# Substitutions in a minibinder against a Microbulbifer STAS/SEC14 domain-containing protein

The target was a STAS/SEC14 domain-containing protein from Microbulbifer.

Target sequence: MNFNISYRPIGGIARVLFYGPVGFAEKMEAAARLVEKYRHRVPLRVLLDMRYARASVTLEEQRQFTSFIAEHPVLRRAYIAVLHPRNRCTSPLASDGTCLCRHSSREFVAEAEAEAWLTQTKGSPRPLLR

Starting binder sequence: SDTERAIAAAIARHFRLLRLLRRNIMNNLRDGEISAAEARRLWRQASRQLTANLRAEIRRIRAQ

Backbone model:
């Protein structure tokens, strides 16, 4: 399969690196392996690295994958950052099937920004009242 | 030519991806998430897959 999963205990981020053709089957297997290995580290904080992937899902397959994530007992609670190549539009209307379009997912072109967003989703800091 | 430029770009992407993958595996090894034996196995498996992917990409470029 054309992906690698790695995990860093500091920060608690699971990284899924896709490399090469990425169809519906590859996405589903990556999700299954992620859940198998890390279901006890909820809520999951996932960095999907699509910078080296050739996405090949149809719009219908992407909708099916998005629904699968939304209904999955572990993955529906996950925070998911999707990291795109810098020369790629991240709009869902311009996307070729990589956007998840949900409240706990965000699109990025800079790895550091994706990591920062994932680490700050642990909870709100206590606000200073003004 | 366009074909030669496309092949050169594919080779460049291949080596960037190898470096990123090595970084990810070595981070996992350093953090104790995998053993040295598992790191070597993952690297060999991924390297074989990336070589196959590069060969397939070059074939696609030449068929255009």
């Amino acid at each position: 399969m054309n992906f690698n999963i790695s995990y860093r205990p500091i920060g608690g981020i699971a990284r899924v690196l896709f490399y090469g053709p990425v169809g519906f089957a590859e996405k589903m297997e990556a999700a299954a392996r992620l859940v198998e290995k890390y279901r006890h580290r909820v809520p999951l904080r996932v960095l999907l690295d699509m910078r080296y992937a050739r996405a090949s899902v149809t719009l219908e397959e992407q909708r099916q994958f998005t629904s699968f994530i939304a209904e999955h007992p572990v993955l529906r609670r996950a925070y998911i950052a999707v990291l795109h190549p810098r020369n790629r539009c991240t709009s869902p209307l311009a996307s070729d099937g990589t956007c998840l379009c949900r409240h706990s997912s965000r699109e990025f072109v800079a790895e550091a920004e994706a990591e920062a967003w994932l680490t700050q989703t642990k909870g709100s800091p206590r606000p200073l009242l003004r | 030519s366009d074909t030669e430029r496309a092949i050169a770009a594919a080779i460049a992407r291949h080596f960037r991806l190898l470096r990123l993958l090595r970084r990810n595996i070595m981070n996992n090894l350093r953090d104790g998430e995998i053993s040295a034996a598992e790191a070597r196995r993952l690297w060999r498996q991924a390297s074989r897959q990336l070589t196959a992917n590069l060969r397939a990409e070059i074939r696609r470029i030449r068929a255009q």

All structures and outcomes here were predicted rather than measured, and real binding may differ.

## Ala46His

The binder bearing Ala46His was predicted to stick to the target better than the starting design. Alanine, on the binder's second helix, had only grazed target Tyr19. Histidine reached both Asn4 and Tyr19 of the target, packing against and hydrogen-bonding to each. Its polar ring probably helped by doing both jobs at once. This candidate became the working design.

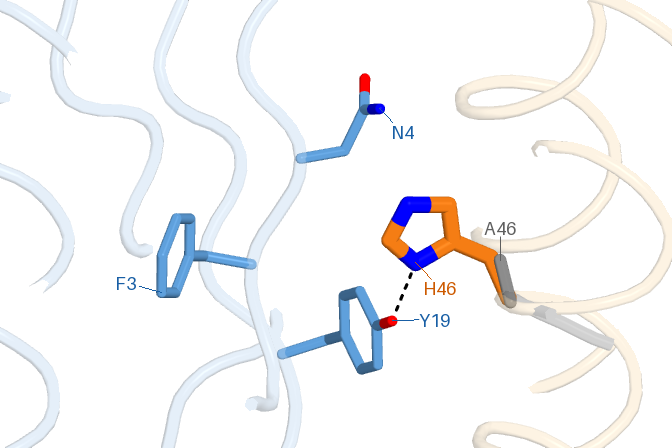
Ala46His beside target Phe3, Asn4 and Tyr19, with the old side chain gray, the new one orange and target residues blue. In every panel, a dashed line is a polar contact in that particular model; the text counts only contacts that most of the models share.

## His46Asn

Predicted affinity following His46Asn fell far below that of the working design. Asparagine kept a hydrogen bond to target Tyr19 but lost the one to Asn4, along with the packing against both. A small polar group was apparently no replacement for the ring, and His46 stayed.

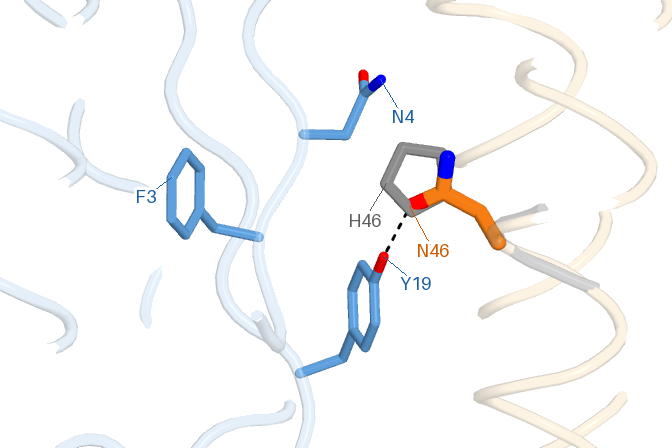
His46Asn beside target Phe3, Asn4 and Tyr19.

## His46Glu

According to the prediction, the His46Glu variant bound far worse than the working design. Glutamate held on to target Asn4, by both packing and hydrogen bonding, but let go of Tyr19. Together with the asparagine result, this suggested that the position worked best when it engaged both target residues. Histidine was retained.

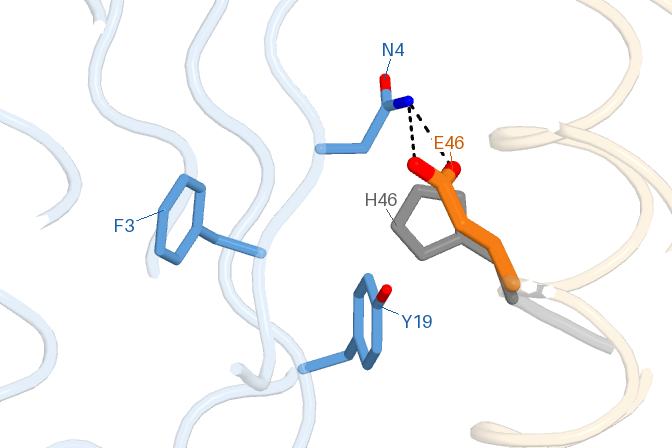
His46Glu beside target Phe3, Asn4 and Tyr19.

## Asn27Tyr

With Asn27Tyr, the binder was expected to stick about as well as the working design. Either side chain, projecting from the first helix, lay against target Arg8. Elsewhere, binder Asp31 stopped packing against that arginine and binder Glu57 lost a salt bridge to target Arg54, while binder Arg23 was no longer near the like-charged target Arg51. The larger ring brought no net gain and was not kept.

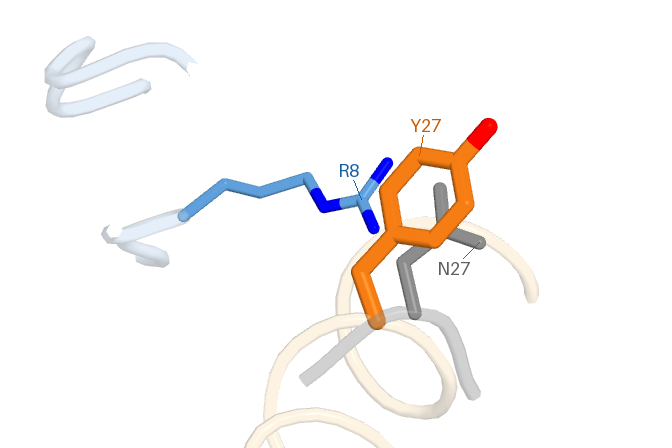
Asn27Tyr beside target Arg8.

## Gln49Phe

Computed affinity dropped sharply after Gln49Phe, relative to the working design. Glutamine, on the second helix, had rested against target Tyr19. Although two aromatic rings can stack, this candidate could not be placed reliably on the target, so no new contacts explained the loss. Phenylalanine may have been too bulky or too nonpolar here. Gln49 remained.

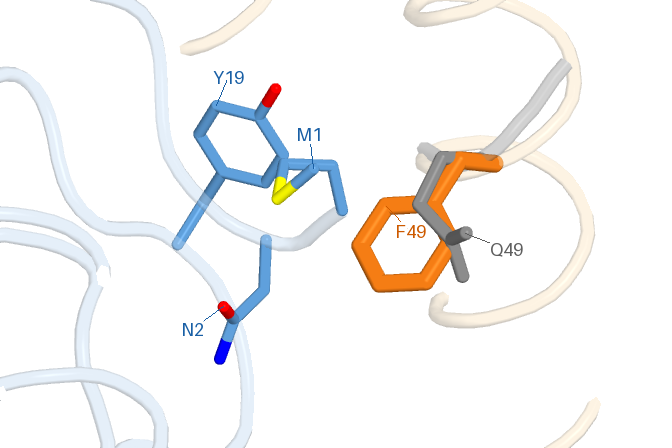
Gln49Phe with target Met1, Asn2 and Tyr19.

## Leu17Asn

The Leu17Asn variant was predicted to bind far worse than the working design and was set aside. The binder's Leu17, on the first helix, had nestled among the target's Leu17, Tyr19 and Tyr52. With asparagine, no trustworthy binding arrangement emerged. A polar amide is costly to bury without hydrogen-bond partners, which plausibly made it a poor match for this largely hydrophobic patch.

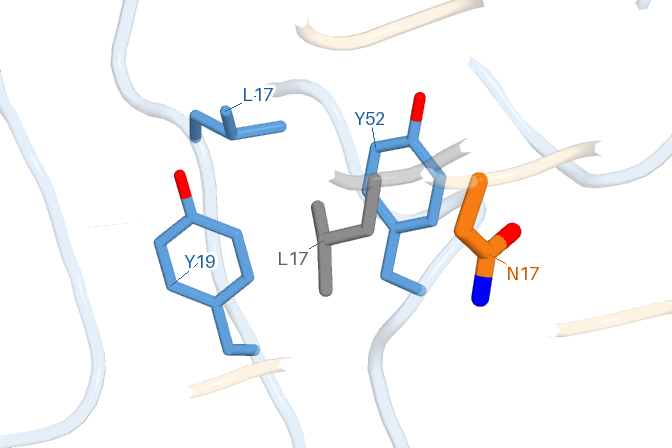
Binder Leu17Asn with target Leu17, Tyr19 and Tyr52.

## Arg16Lys

The binder carrying Arg16Lys was modelled as sticking about as well as the working design. Lysine lay against target Tyr52 just as arginine had. Both offer a long chain with a positive tip, which seemed to make them interchangeable at this first-helix position. Arg16 stayed.

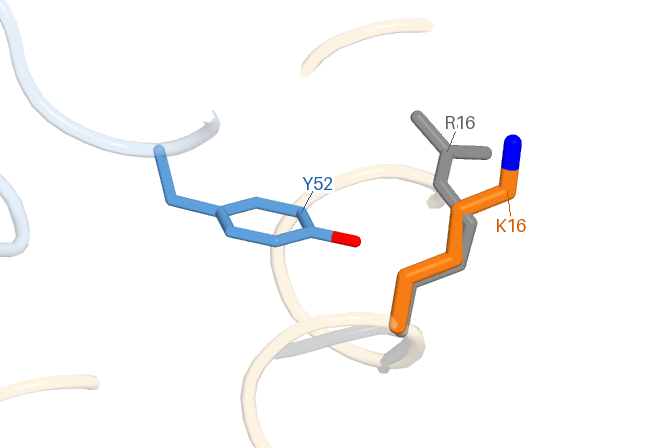
Arg16Lys beside target Tyr52.

## Leu17Tyr

Following Leu17Tyr, predicted affinity decreased greatly from that of the working design. Leucine's fit against target Leu17, Tyr19 and Tyr52 gave way to a complex too uncertain to interpret. Since both a small amide and a large aromatic ring fared badly, the site probably favored leucine's size and shape as well as its hydrophobicity. The binder kept Leu17.

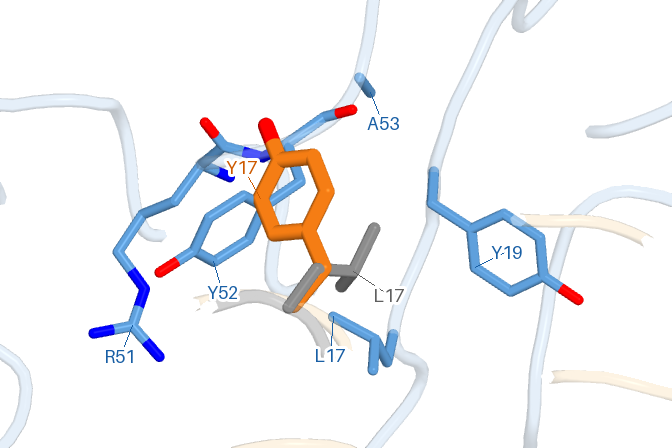
Binder Leu17Tyr, laid onto the earlier design's pose, with target Leu17, Tyr19, Arg51, Tyr52 and Ala53.

## Asn28Asp

According to the prediction, the Asn28Asp variant bound better than the working design. Both residues, late in the first helix, touched target Ser6 and hydrogen-bonded to the backbone of Tyr7, so the contacts did not explain the gain. One possibility was that a negative charge suited the neighborhood of target Arg8, especially on such an arginine-rich binder. Asp28 joined His46 in the working design.

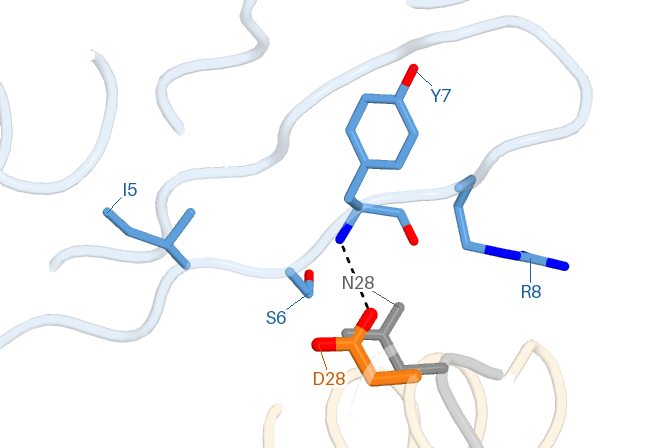
Asn28Asp beside target Ile5, Ser6, Tyr7 and Arg8.

## Asp31Gly

The binder bearing Asp31Gly was expected to stick less well than the working design. Aspartate, at the end of the first helix, had formed a salt bridge with target Arg8 and leaned on Pro9. Glycine merely brushed that proline, and binder Asn27 also lost its contact with target Arg8. The missing charge pair was a likely cause, perhaps compounded by glycine's tendency to loosen helices. Asp31 was retained.

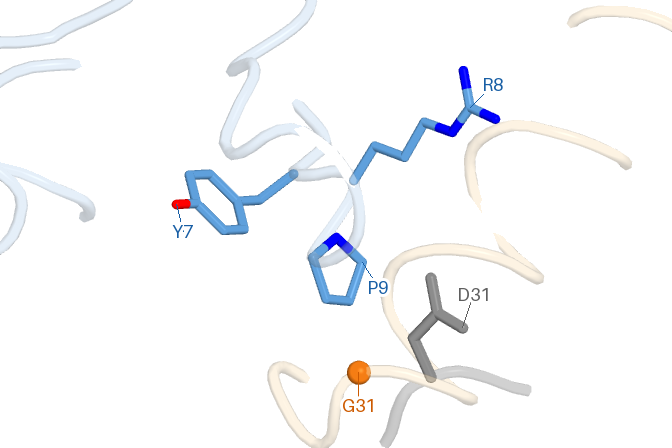
Asp31Gly beside target Tyr7, Arg8 and Pro9.

## Leu50Ala

Predicted affinity following Leu50Ala rose above that of the working design. Leucine, on the second helix, had pressed against target Tyr19, whereas alanine hardly reached it. Binder Leu21 now met Tyr19 instead of target Asn4, and binder Gln49 gained packing against target Asn2 and a hydrogen bond to the backbone of Met1. Binder Leu17 lost contact with target Leu17. Removing bulk may have let the neighbors settle more favorably. Ala50 was carried forward with His46 and Asp28.

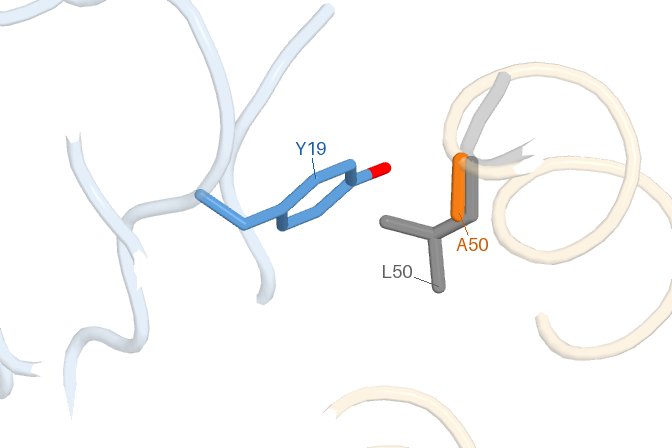
Leu50Ala beside target Tyr19.

## Arg13Ala

In the prediction, the Arg13Ala variant bound much like the working design. Shortening this first-helix side chain removed most of its contact with target Tyr52, and binder Gln49 lost its hydrogen bond to target Met1. Neither interaction appeared essential. The working design kept Arg13.

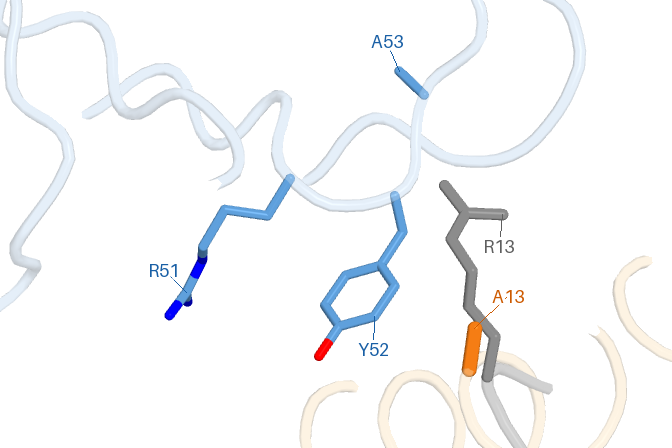
Arg13Ala beside target Arg51, Tyr52 and Ala53.

## Asn53Val

With Asn53Val, the binder was predicted to stick about as well as the working design. This second-helix position traded a hydrogen bond to target Asn2 for packing against Gly20. Meanwhile binder Gln49 gained a hydrogen bond to target Tyr19 and stopped packing against Asn2. The exchanges seemed to cancel, and valine was not adopted.

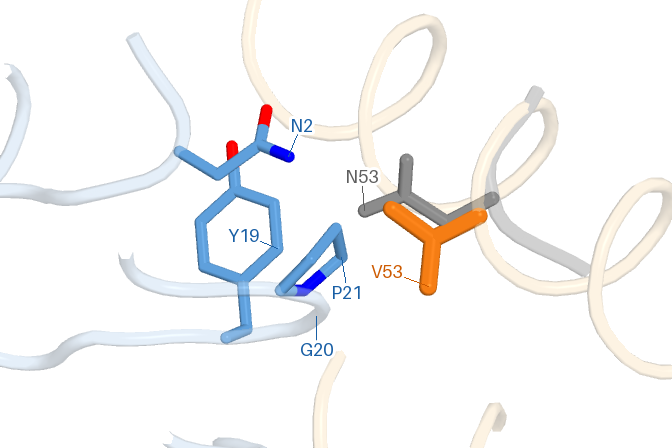
Asn53Val beside target Asn2, Tyr19, Gly20 and Pro21.

## His46Met

Modelled affinity decreased after His46Met, with the working design as reference. Methionine still lay against target Asn4 and Tyr19 but hydrogen-bonded to neither. Binder Leu21 and Ala50 gained packing against target Asn4 and Tyr19, respectively, while binder Gln49 lost its bond to target Met1. Packing against both partners apparently supplied only part of what histidine offered, so His46 stayed.

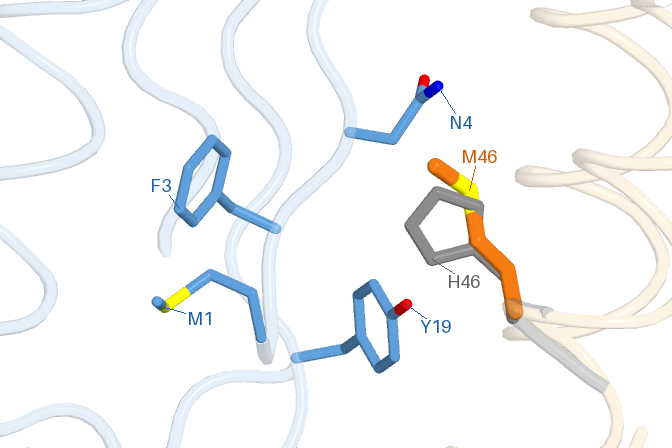
His46Met beside target Met1, Phe3, Asn4 and Tyr19.

## Asn24Val

According to the prediction, the Asn24Val variant bound far worse than the working design. Asparagine, on the first helix, had only skimmed target Asn4, Ser6 and Leu17, yet with valine the binder had no dependable placement. Such light contacts did not account for so large a loss. Valine branches close to the backbone and has no polar group, so it may have disturbed the helix or its close approach to the target. Asn24 remained.

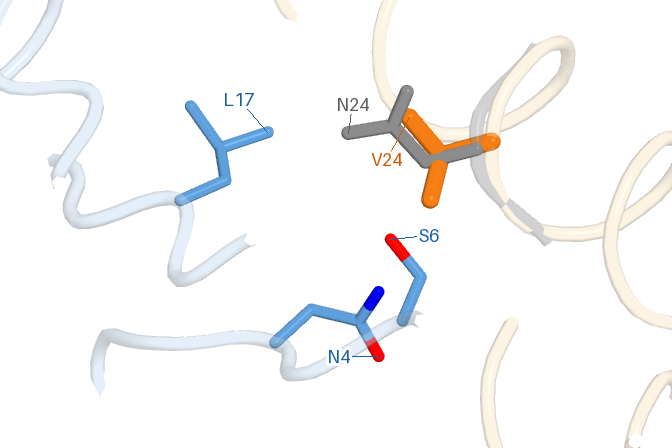
Asn24Val, laid onto the earlier design's pose, with target Asn4, Ser6 and Leu17.

## Asn53Tyr

The binder bearing Asn53Tyr was expected to stick roughly as well as the working design. Tyrosine gave up the hydrogen bond to target Asn2 and spread across Asn2, Tyr19, Gly20 and Pro21, while binder Arg13 gained a hydrogen bond to the backbone of target Arg51. Broader contact brought no clear advantage, suggesting again that position 53 was tolerant. Asparagine was kept.

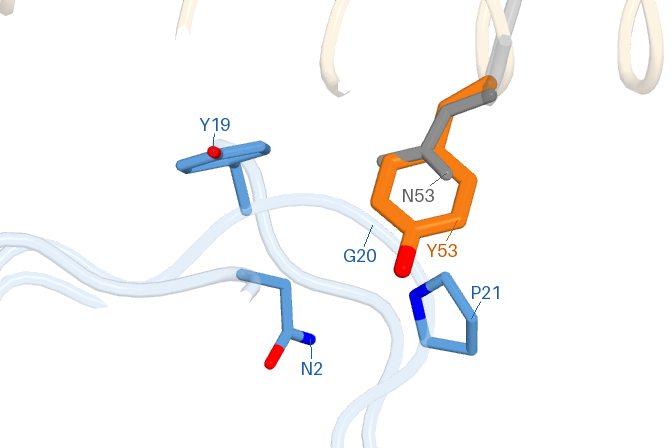
Asn53Tyr beside target Asn2, Tyr19, Gly20 and Pro21.

## Arg60Lys

Predicted affinity following Arg60Lys stayed near that of the working design. Arginine, late in the second helix, had sat close to the like-charged target Arg54, whereas lysine made no consistent contact. Any repulsion relieved was probably minor, and Arg60 stayed.

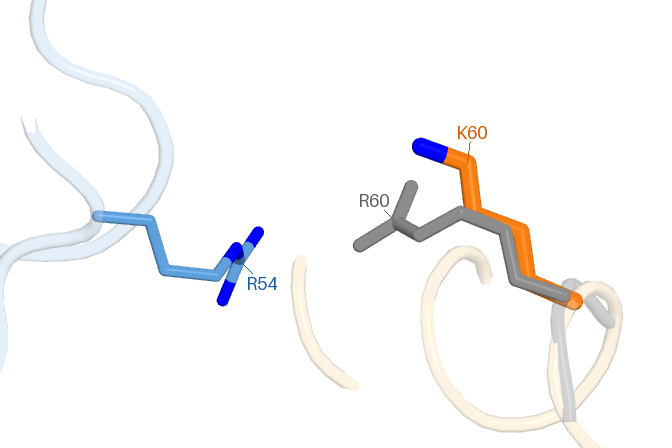
Arg60Lys with target Arg54.

## Asp28Tyr

The Asp28Tyr variant was computed to bind far worse than the working design. The binder shifted on the target: where aspartate had met target Ser6 and the Tyr7 backbone, tyrosine hydrogen-bonded to target His72 and lay against His72, Pro73 and Val74. Binder Leu21 lost target Tyr19, and binder Gln49 lost its bond to target Met1. The ring probably could not fit where the compact asparagine and aspartate had. Asp28 was retained.

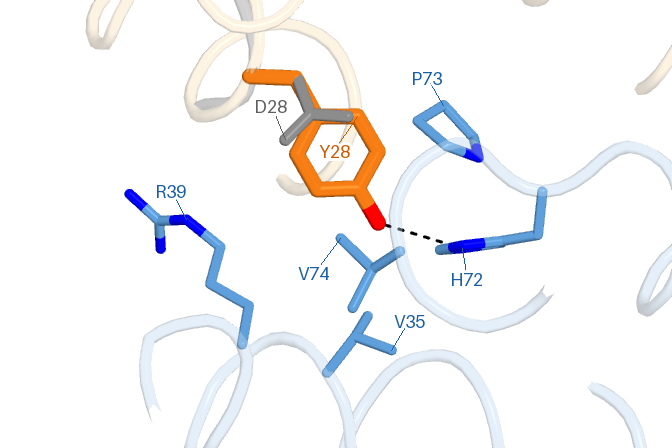
Asp28Tyr, with the old binder laid onto the new pose, beside target Val35, Arg39, His72, Pro73 and Val74.

## Asn28Asp, Ala46His and Leu50Ala together

The best design overall combined Asn28Asp, Ala46His and Leu50Ala. It was predicted to bind far better than the starting design, with a confidently modelled interface.

Its sequence: SDTERAIAAAIARHFRLLRLLRRNIMNDLRDGEISAAEARRLWRQHSRQATANLRAEIRRIRAQ

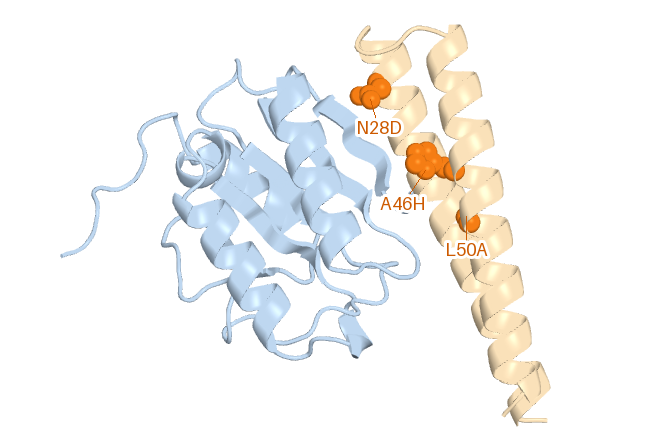
The whole final complex, with the target pale blue, the binder pale orange and the side chains of Asn28Asp, Ala46His and Leu50Ala as orange spheres.

## What the predictions favored

On the binder's first helix, the predictions favored leucine at position 17, which joined the unvaried Leu20 and Leu21 in covering the target's Leu17, Tyr19 and Tyr52. They also favored compact acidic side chains farther along, with Asp28 at target Ser6 and the Tyr7 backbone, and Asp31 paired with target Arg8. On the second helix, they favored histidine at 46, packing and hydrogen-bonding with both target Asn4 and Tyr19, alongside a polar glutamine at 49 and a small alanine at 50.

Binder positions 13, 16, 27, 53 and 60 tolerated the substitutions tried. The changes to avoid were aromatic rings at 17, 28 or 49, asparagine at 17, glycine at 31, side chains at 46 that made only some of histidine's contacts, and valine in place of the lightly touching Asn24.